User: The site on the transcriptional repressor NimR mixes acidic and basic side chains with exposed backbone and aromatic rings. How can a nanobody satisfy the polar groups while covering the greasy ones?

The target is: MANPLPSSYFDSDDYHQKVVALRMHEIEQDEVPYHQHRKGQLIMPLTGFVKSQIEDAIWMVPNHCAVWIPSHIPHNNDIAANTDICMLFVDPVIQGLPNKTCTLSVSPLLRELVIKLASEEKDYDEAGRVGRLAQVLIDELISMPTERFDFPIPREPRLNKLAYWMIDDPNNQIHIGQWAKSLAMSERTLARLVQQELSMTFGQWRAQLHAIVAIQKLSKGESVQRISEDLGYESVSAFITFFKKLLGKPPAQYMKDFR

The starting nanobody is: EVQLVESGGGLVQPGGSLRLSCAASGFTVSSYYMSWVRQAPGKGLEWIGRIFFGGATVYNPSLKSLVTISRDNSKNTLYLQMNSLRAEDTATYYCARSSDILTRSVDDFKIWGQGTTVTVSS

Backbone model:
């Protein structure tokens, strides 16, 4: 069972308000330990990215996206260096928010509403102007489309073991049959188990991990050529094609959004 | 404040076994990813393995048959069990902390213990 955060960290329950926002800028990488809390949480990097293990998945949260973490879902936050970030905490009595972790496409309106609320006093009058701002923010948040920028870590024991092996060795050239052999099962059985537990193919599952690893390496300044080689792609061109297909832009274009 | 203290090192004969301990203070060991790393005399750092929040472990493939990582949350302590030790396993052994699940490089670990020395000699 995940622990509460130590008392030295921000505690949104210090405020009666149902919606609490804060903004911070991390000059150096910050590690928030694995924990849980009562309010649901939106993590919205304005620059940079956040990576979190949230219960049964790794989530990568670049700028222009946010992740929603429901009440009491255990998570950590690995906040990249030089990240400007907003965090929003929402009382679970507020209806309409997702009951499962998800990545949200952040509209320009939602982004500005969160920034504005974060600039206000946290002990604001819920019946006043800031309270109306918070209500509009929640209405906008509920309307955001969801996306999937995660790498699931299933609870099924064999796939759980495989997920951690893939995290540790994400090379694209390792064929599903090699993993199946390591788990003492046939390739067909492994492929079926992946589809059954995750509702995706092994290739799709691995591609989600590759995207997360690539974004982290790009943010640390690694070249596209080095990343392509590290992930086992046949060529830089093959890696760029993969990246564009999954994330909608080539790596260089995608990284411009970190500024 | 935040500290990792390794113990249990010493002299052991080839083929022997040894269990190392890493006592953590100032933080809860189960709230971070924890690793064991070693450095043989005159060599670079070699990552041994990692334990994740739920107790899953991964190992350096060259060492996986020789080592087992475990954790006792009630004692806030990490363990490294080593078996069938050889002279080349002579090294200083460290534990290290990270919350980054994707950290593959020992250069990215920020919190380290002082190490405990294991000498494998007849």
């Amino acid at each position: 069972m995940a622990n509460p955060l130590p008392s030295s960290y921000f505690d949104s329950d210090d405020y009666h308000q149902k919606v609490v926002a804060l903004r911070m800028h991390e000059i150096e990488q910050d590690e928030v330990p694995y924990h849980q809390h009562r309010k649901g949480q939106l993590i919205m990097p304005l620059t940079g990215f956040v990576k979190s293990q949230i219960e049964d998945a790794i989530w990568m949260v670049p700028n222009h996206c946010a992740v929603w973490i429901p009440s009491h879902i255990p998570h950590n936050n690995d906040i990249a260096a030089n990240t400007d970030i907003c965090m929003l905490f929402v009382d679970p009595v507020i209806q309409g928010l997702p009951n499962k972790t998800c990545t949200l496409s952040v509209s320009p309106l939602l982004r500005e509403l969160v920034i504005k609320l974060a600039s206000e006093e946290k002990d604001y009058d819920e019946a006043g102007r800031v309270g109306r701002l918070a209500q509009v923010l929640i209405d906008e948040l509920i309307s955001m489309p969801t996306e999937r920028f995660d790498f699931p870590i299933p609870r099924e024991p064999r796939l759980n073991k495989l997920a951690y092996w893939m995290i540790d060795d994400p090379n694209n050239q390792i064929h599903i049959g090699q993993w199946a052999k390591s788990l003492a099962m046939s390739e067909r059985t492994l492929a079926r188990l992946v589809q059954q537990e995750l509702s995706m193919t092994f290739g799709q599952w691995r591609a989600q991990l590759h995207a997360i690893v690539a974004i982290q390496k790009l943010s640390k300044g690694e070249s596209v050529q080095r990343i392509s080689e590290d992930l086992g792609y046949e060529s830089v061109s093959a890696f760029i094609t993969f990246f564009k297909k999954l994330l909608g832009k080539p790596p260089a274009q995608y990284m411009k959004d970190f500024r | 404040e935040v500290q990792l203290v390794e113990s249990g090192g010493g002299l052991v004969q080839p083929g022997g076994s040894l269990r190392l301990s890493c006592a953590a203070s100032g933080f809860t060991v189960s709230s971070y990813y924890m690793s064991w790393v070693r450095q043989a005399p005159g060599k670079g750092l070699e990552w041994i393995g990692r334990i994740f929040f739920g107790g899953a472990t991964v190992y350096n493939p060259s060492l996986k048959s020789l080592v087992t990582i475990s954790r006792d949350n009630s004692k806030n302590t990490l363990y490294l069990q080593m078996n069938s030790l050889r002279a080349e396993d002579t090294a200083t052994y460290y534990c290290a902390r990270s919350s980054d699940i994707l950290t593959r490089s020992v250069d990215d670990f920020k919190i380290w213990g002082q190490g405990t020395t294991v000498t494998v000699s007849s």

Advisor: All structures and binding changes here are computed, and none is confirmed by measurement. Initially, the binder's CDR1 lies along target Pro33 and Tyr34, CDR2 covers target Tyr164 on a helix, and CDR3 pairs acidic side chains with target Lys51 and Lys220.

User: How does the binder with Ser31Arg, Arg50Val and Phe53Ile compare with the start in affinity?

Advisor: It is predicted to fall far short. Originally, binder Ser31 makes a backbone hydrogen bond with target Tyr34, binder Phe53 rests against target Tyr34, Gln53 and Asn76, and binder Arg50 has no steady partner. The variant cannot be placed reliably, so losing the ring's broad surface is only one possible cause.

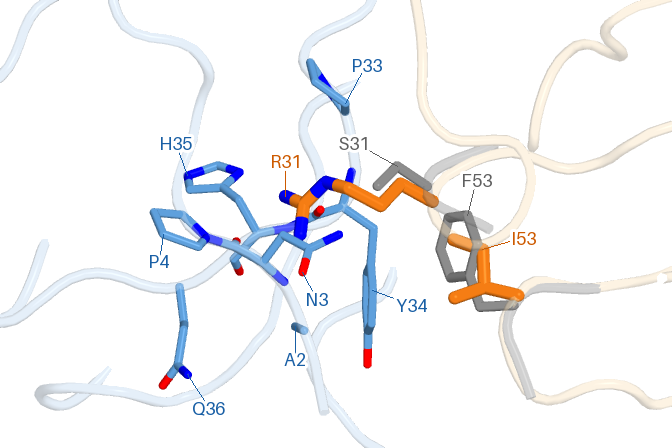
Phe53Ile and Ser31Arg are overlaid on the earlier pose near target Pro33 and Tyr34, with old side chains gray, new ones orange and target residues blue. The close-ups each come from a single predicted structure, whose polar contacts are dashed; the text goes by what most predictions agree on, which may be fewer bonds.

User: Good or bad for binding: Ser31Glu with Arg50Glu?

Advisor: Very bad, by prediction, so the start stays. No dependable pose shows whether binder position 31 keeps its backbone bond to target Tyr34. Both replacements add negative charge, which may suit a site bearing target Glu31 and Asp168 poorly.

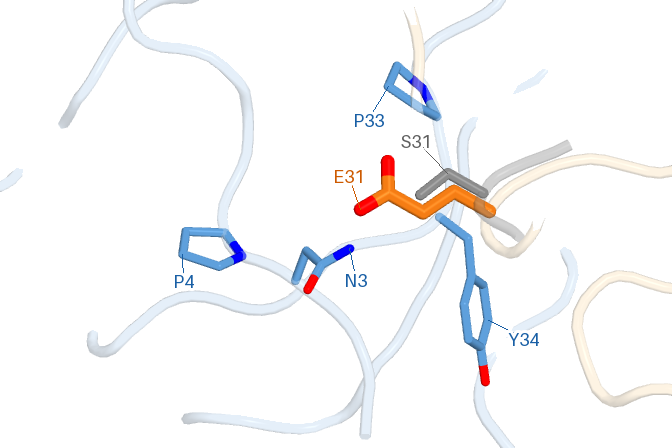
Ser31Glu is overlaid on the earlier pose near target Pro33 and Tyr34.

User: Do Ser99Ala and Lys110Gly give the target a stronger partner?

Advisor: No, a much weaker one is predicted. Binder Ser99 lies against target Glu31 and bonds through its backbone to target Asn76, while binder Lys110 only grazes target Gln29. The new contacts are uncertain, but removing a hydroxyl and introducing flexible glycine could unsettle CDR3.

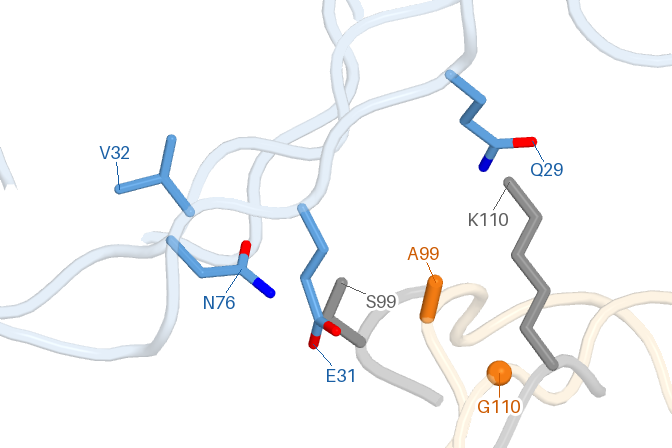
Ser99Ala and Lys110Gly appear with target Gln29, Glu31 and Asn76.

User: Do Ala56Val and Thr103Ala leave the target bound more firmly?

Advisor: Yes, far more firmly in the prediction, and both carry forward into the best design so far. Binder residue 56 touches target Tyr164 before and after, and valine offers that ring more nonpolar surface. Binder residue 103, in CDR3, has no steady contact in either form. Elsewhere, binder Tyr32 gains packing and a hydrogen bond with target Glu31, and binder Lys110 gains a salt bridge to target Glu26. The binder may settle differently, but neither replacement can be credited alone.

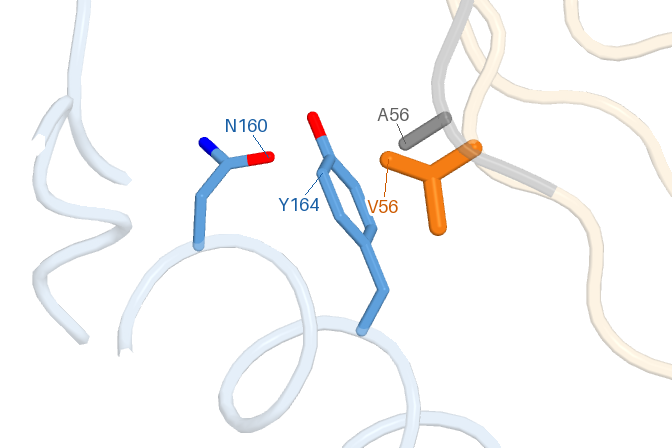
Ala56Val appears with target Asn160 and Tyr164.

User: Do Tyr33Ala, Phe53Ile and Arg104His make it bind better?

Advisor: No, predicted binding is far worse. In the best design so far, binder Tyr33 hydrogen-bonds to target Gln53, binder Phe53 packs beside it, and binder Arg104 holds target Asp168 by both side chain and backbone. The variant's placement is unresolved. Alanine lacks the hydroxyl, and histidine is shorter than arginine and mostly neutral, so several losses are plausible.

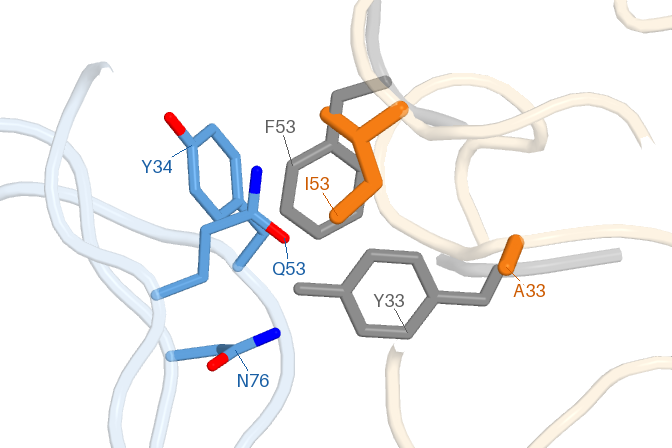
Phe53Ile and Tyr33Ala appear with target Tyr34, Gln53 and Asn76.

User: How does Tyr32Asn with Arg104Asn compare with the best design so far?

Advisor: Its computed affinity falls far short. Binder Tyr32 covers target Glu31 and Pro33, and binder Arg104 pairs with target Asp168. No trustworthy pose emerges, but asparagine supplies neither a ring nor a positive charge, which may explain the drop.

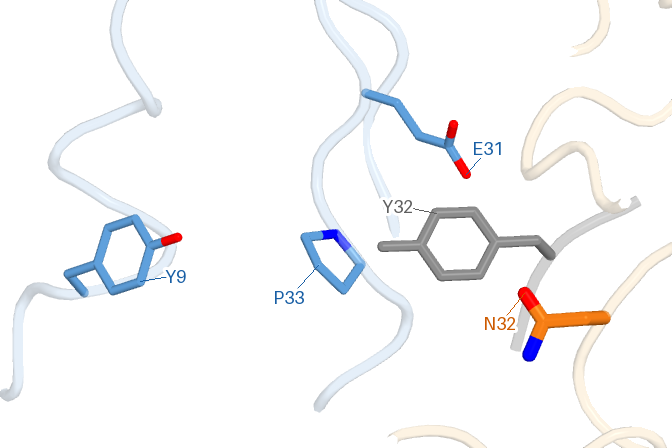
Tyr32Asn appears with target Tyr9, Glu31 and Pro33.

User: Are Phe52Glu and Val56Thr good or bad for binding?

Advisor: Very bad, as modelled. Binder Phe52 and Val56 both press against target Tyr164. Threonine keeps roughly valine's shape but adds a hydroxyl, and glutamate puts a charge where a ring was. This patch probably prefers nonpolar cover, though the new arrangement is unclear.

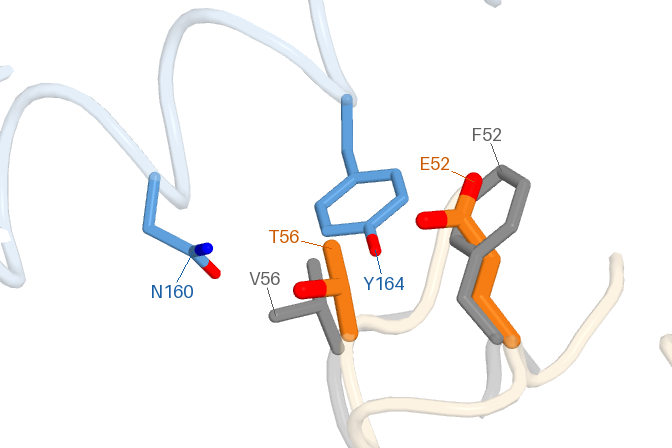
Val56Thr and Phe52Glu are overlaid on the earlier pose near target Asn160 and Tyr164.

User: Do Ser99Lys, Arg104Lys and Asp108Glu make a stronger partner?

Advisor: No, a far weaker one is expected. Binder Ser99 now hydrogen-bonds with target Glu31, Asn76 and Asp78, while binder Arg104 and Asp108 pair with target Asp168 and Lys220, respectively. Lysine may crowd position 99, and the other replacements preserve charge but alter geometry. Without a reliable pose, these remain inferences.

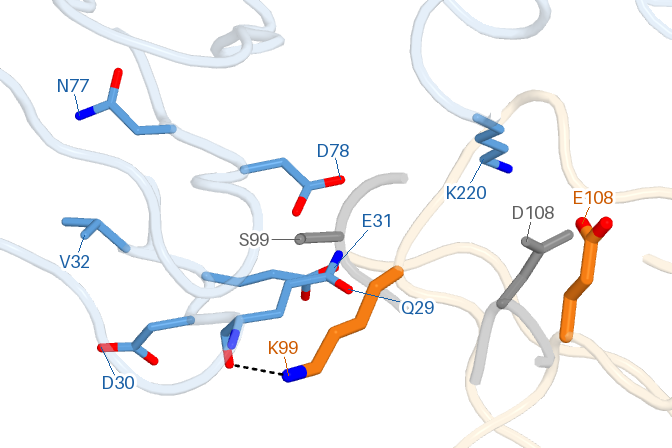
Ser99Lys and Asp108Glu appear with target Glu31, Asp78 and Lys220.

User: Is the target held more firmly with Tyr33Leu and Thr57Tyr?

Advisor: No, far less firmly by prediction. Leucine cannot reproduce the hydrogen bond from binder Tyr33 to target Gln53. Binder Thr57, in CDR2, merely brushes target Trp165, and the variant's position is too uncertain to show whether tyrosine fits there.

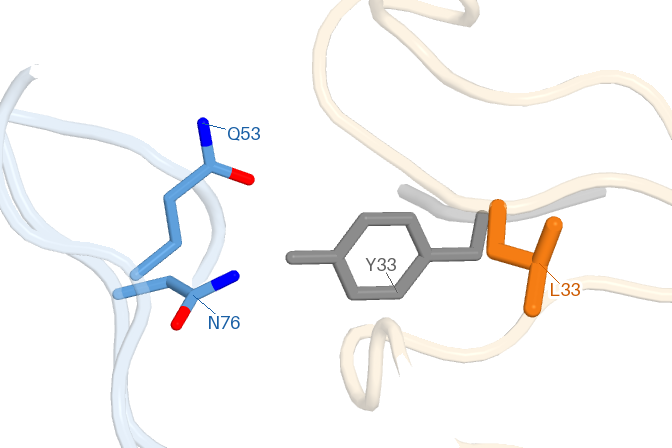
Tyr33Leu appears with target Gln53 and Asn76.

User: Does binding improve with Tyr33Val and Arg50Lys?

Advisor: No, computed binding is much worse. Binder Lys50 forms a salt bridge with target Asp168, which the arginine hardly reaches, and binder Phe52 picks up target Ile167. However, binder Val33 loses the bond to target Gln53, and binder Ser31 loses packing on target Pro33 and hydrogen bonding to target Tyr34. The gains apparently cannot offset a loosened CDR1.

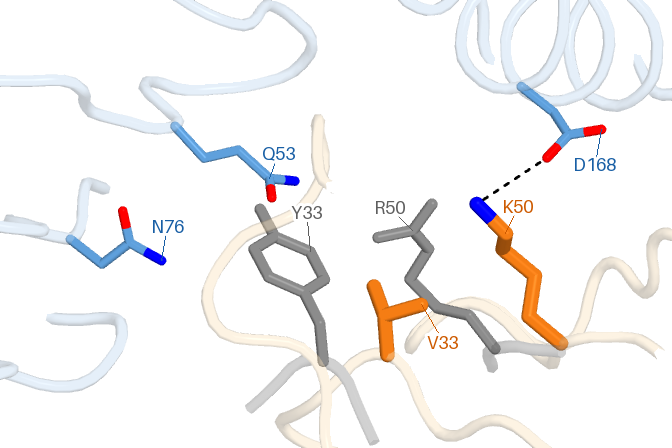
Tyr33Val and Arg50Lys appear with target Gln53, Asn76 and Asp168.

User: How does the step to Asp107Ser and Phe109Leu compare in affinity?

Advisor: It is predicted to trail the best design so far by a wide margin. Neither CDR3 position steadily touches the target, before or after, so their own contacts do not explain it. Binder Ser31 lets go of target Pro33, and binder Tyr32 of target Glu31, suggesting that this stretch indirectly supports CDR1.

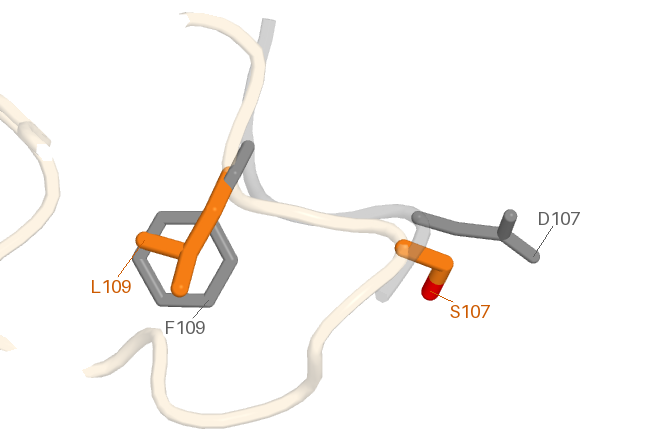
Asp107Ser and Phe109Leu appear with no target residue near enough to draw.

User: Good or bad: Tyr32Asn, Val58His and Asp100Arg?

Advisor: Very bad for predicted binding. Binder Tyr32 covers target Glu31 and Pro33, binder Val58 meets target Trp165 and Asp168, and binder Asp100 engages target Lys51 and Gln216. Arginine might relieve repulsion from nearby target Asp78, but would face the positive Lys51. With no credible pose, that cannot be separated from the other changes.

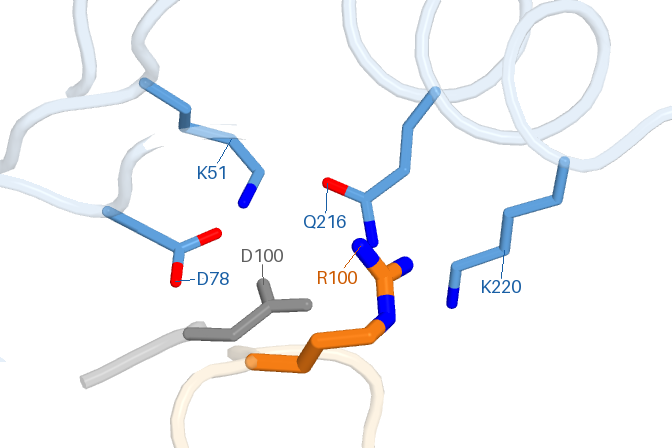
Asp100Arg is overlaid on the earlier pose near target Lys51, Asp78 and Gln216.

User: Do Phe53Tyr and Asp100Ser give the target a stronger partner?

Advisor: No, the modelled partner is much weaker. Tyrosine adds a hydroxyl where binder Phe53 nestles among target Tyr34, Gln53 and Asn76, and serine removes the charge that pairs with target Lys51. Either could matter, and the new contacts cannot be assigned.

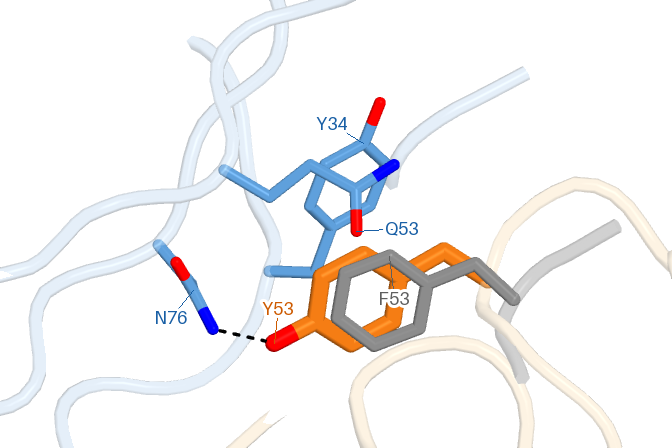
Phe53Tyr appears with target Tyr34, Gln53 and Asn76.

User: Do Phe53Leu, Gly54Asn and Asp107Arg hold the target more firmly?

Advisor: No, much less firmly, as computed. Binder Leu53 keeps target Tyr34 but loses target Gln53 and Asn76. Unlike glycine, binder Asn54 bonds to target Asn160 and touches target Tyr164, while binder position 107 still has no steady partner. Binder Phe52 gains target Ile167, but binder Ser31 loses contacts with target Pro33 and Tyr34. Added contact on the helix again seems a poor trade for losses around that loop.

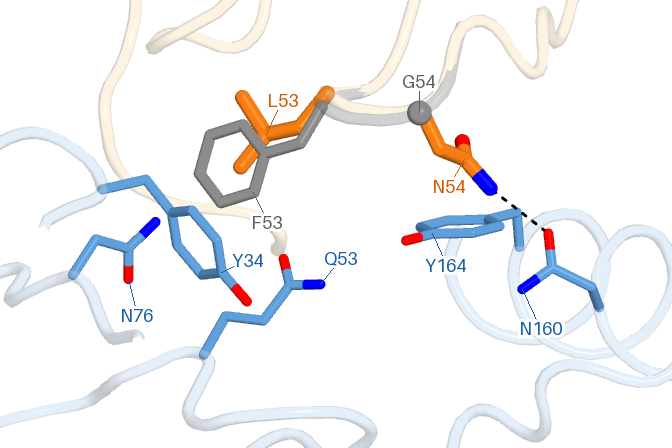
Phe53Leu and Gly54Asn appear with target Tyr34, Gln53, Asn160 and Tyr164.

User: Do Ser98Asp, Arg104Leu and Phe109Tyr improve binding?

Advisor: No, predicted binding drops sharply. Leucine cannot keep the salt bridge from binder Arg104 to target Asp168. Binder Ser98 skims target Glu31, so aspartate there might be repelled, while binder Phe109 has no steady target contact. The variant has no settled pose to distinguish these effects.

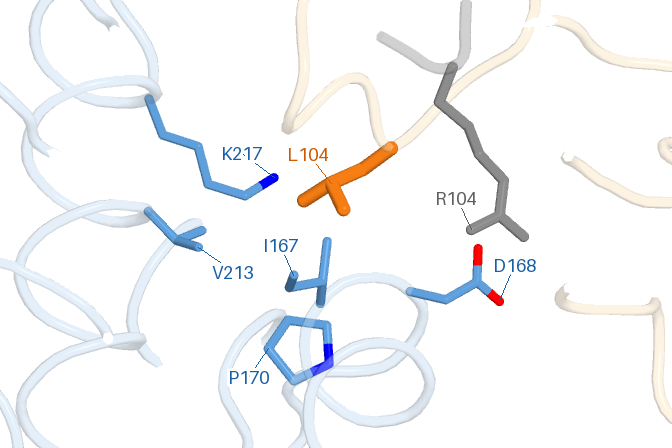
Arg104Leu appears with target Ile167, Asp168 and Pro170.

User: How do Val58Asn, Tyr59Arg and Ser99Asn compare with the best design so far?

Advisor: They are predicted to outperform it, and all carry forward. Binder Asn58 keeps valine's packing against target Trp165 and Asp168, adding hydrogen bonds to that aspartate and the backbone of target Tyr164. Binder Asn99 retains target Glu31 and rests against target Asp78, exchanging serine's bonds to target Asn76 and Asp78 for bonds to the backbone of target Val32 and Asn77. Binder position 59 gives up a faint touch on target Asp168, and binder Ser31 loses some hydrogen bonding to target Tyr34. Compact amides, able to donate and accept hydrogen bonds, plausibly suit these polar spots, although no replacement is isolated.

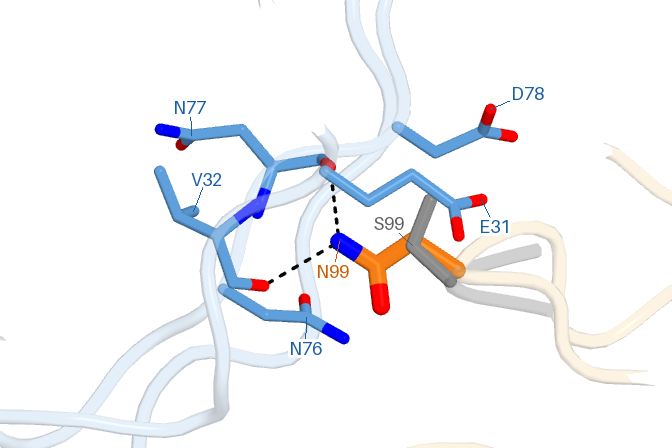
Ser99Asn appears with target Glu31, Val32, Asn77 and Asp78.

User: Are Asn58Leu, Arg97Glu and Asp100His good or bad for binding?

Advisor: Very bad, according to the prediction, so none is kept. Leucine lacks the hydrogen-bonding amide of binder Asn58. Glutamate reverses the charge with which binder Arg97 pairs with target Glu31, and histidine removes the acid facing target Lys51. All could contribute, but the resulting geometry is uncertain.

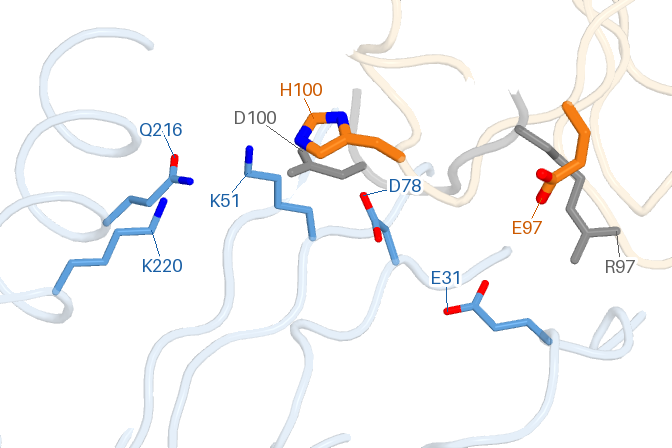
Asp100His and Arg97Glu appear with target Glu31, Lys51, Asp78 and Gln216.

User: Which design ranks highest overall?

Advisor: The one carrying Ala56Val, Val58Asn, Tyr59Arg, Ser99Asn and Thr103Ala, which has a confidently modelled interface and far better predicted binding than the start.

Its sequence is: EVQLVESGGGLVQPGGSLRLSCAASGFTVSSYYMSWVRQAPGKGLEWIGRIFFGGVTNRNPSLKSLVTISRDNSKNTLYLQMNSLRAEDTATYYCARSNDILARSVDDFKIWGQGTTVTVSS

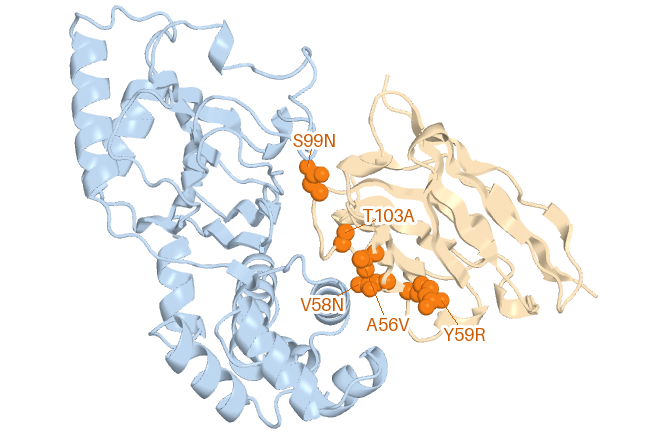
The whole final complex shows the target in pale blue and the binder in pale orange, with side chains that differ from the start as orange spheres.

User: What does this target want from a binder?

Advisor: The predictions favor aromatic binder residues around the target's Glu31 to Tyr34 loop and Gln53: Tyr32, Tyr33 and Phe53, with the backbone of binder Ser31 held against target Tyr34. They favor nonpolar cover from binder Phe52 and Val56 on target Tyr164. Binder Ile101 on target Ile58 and Ile167, and binder Leu102 on target Val213, add to that cover, though neither is varied.

At binder positions 58 and 99, the favored side chains are small amides that reach target backbone. Charges are best matched locally: binder Arg97 and Lys110 meet target Glu31 and Glu26, binder Arg50 and Arg104 meet target Asp168, and binder Asp100 and Asp108 meet target Lys51 and Lys220.

Because every step combines replacements, individual preferences remain inferences. The predictions argue against stripping the aromatic rings, removing or reversing paired charges, trading CDR1 contacts for gains elsewhere, and assuming that a CDR3 residue is free to change because it does not touch the target.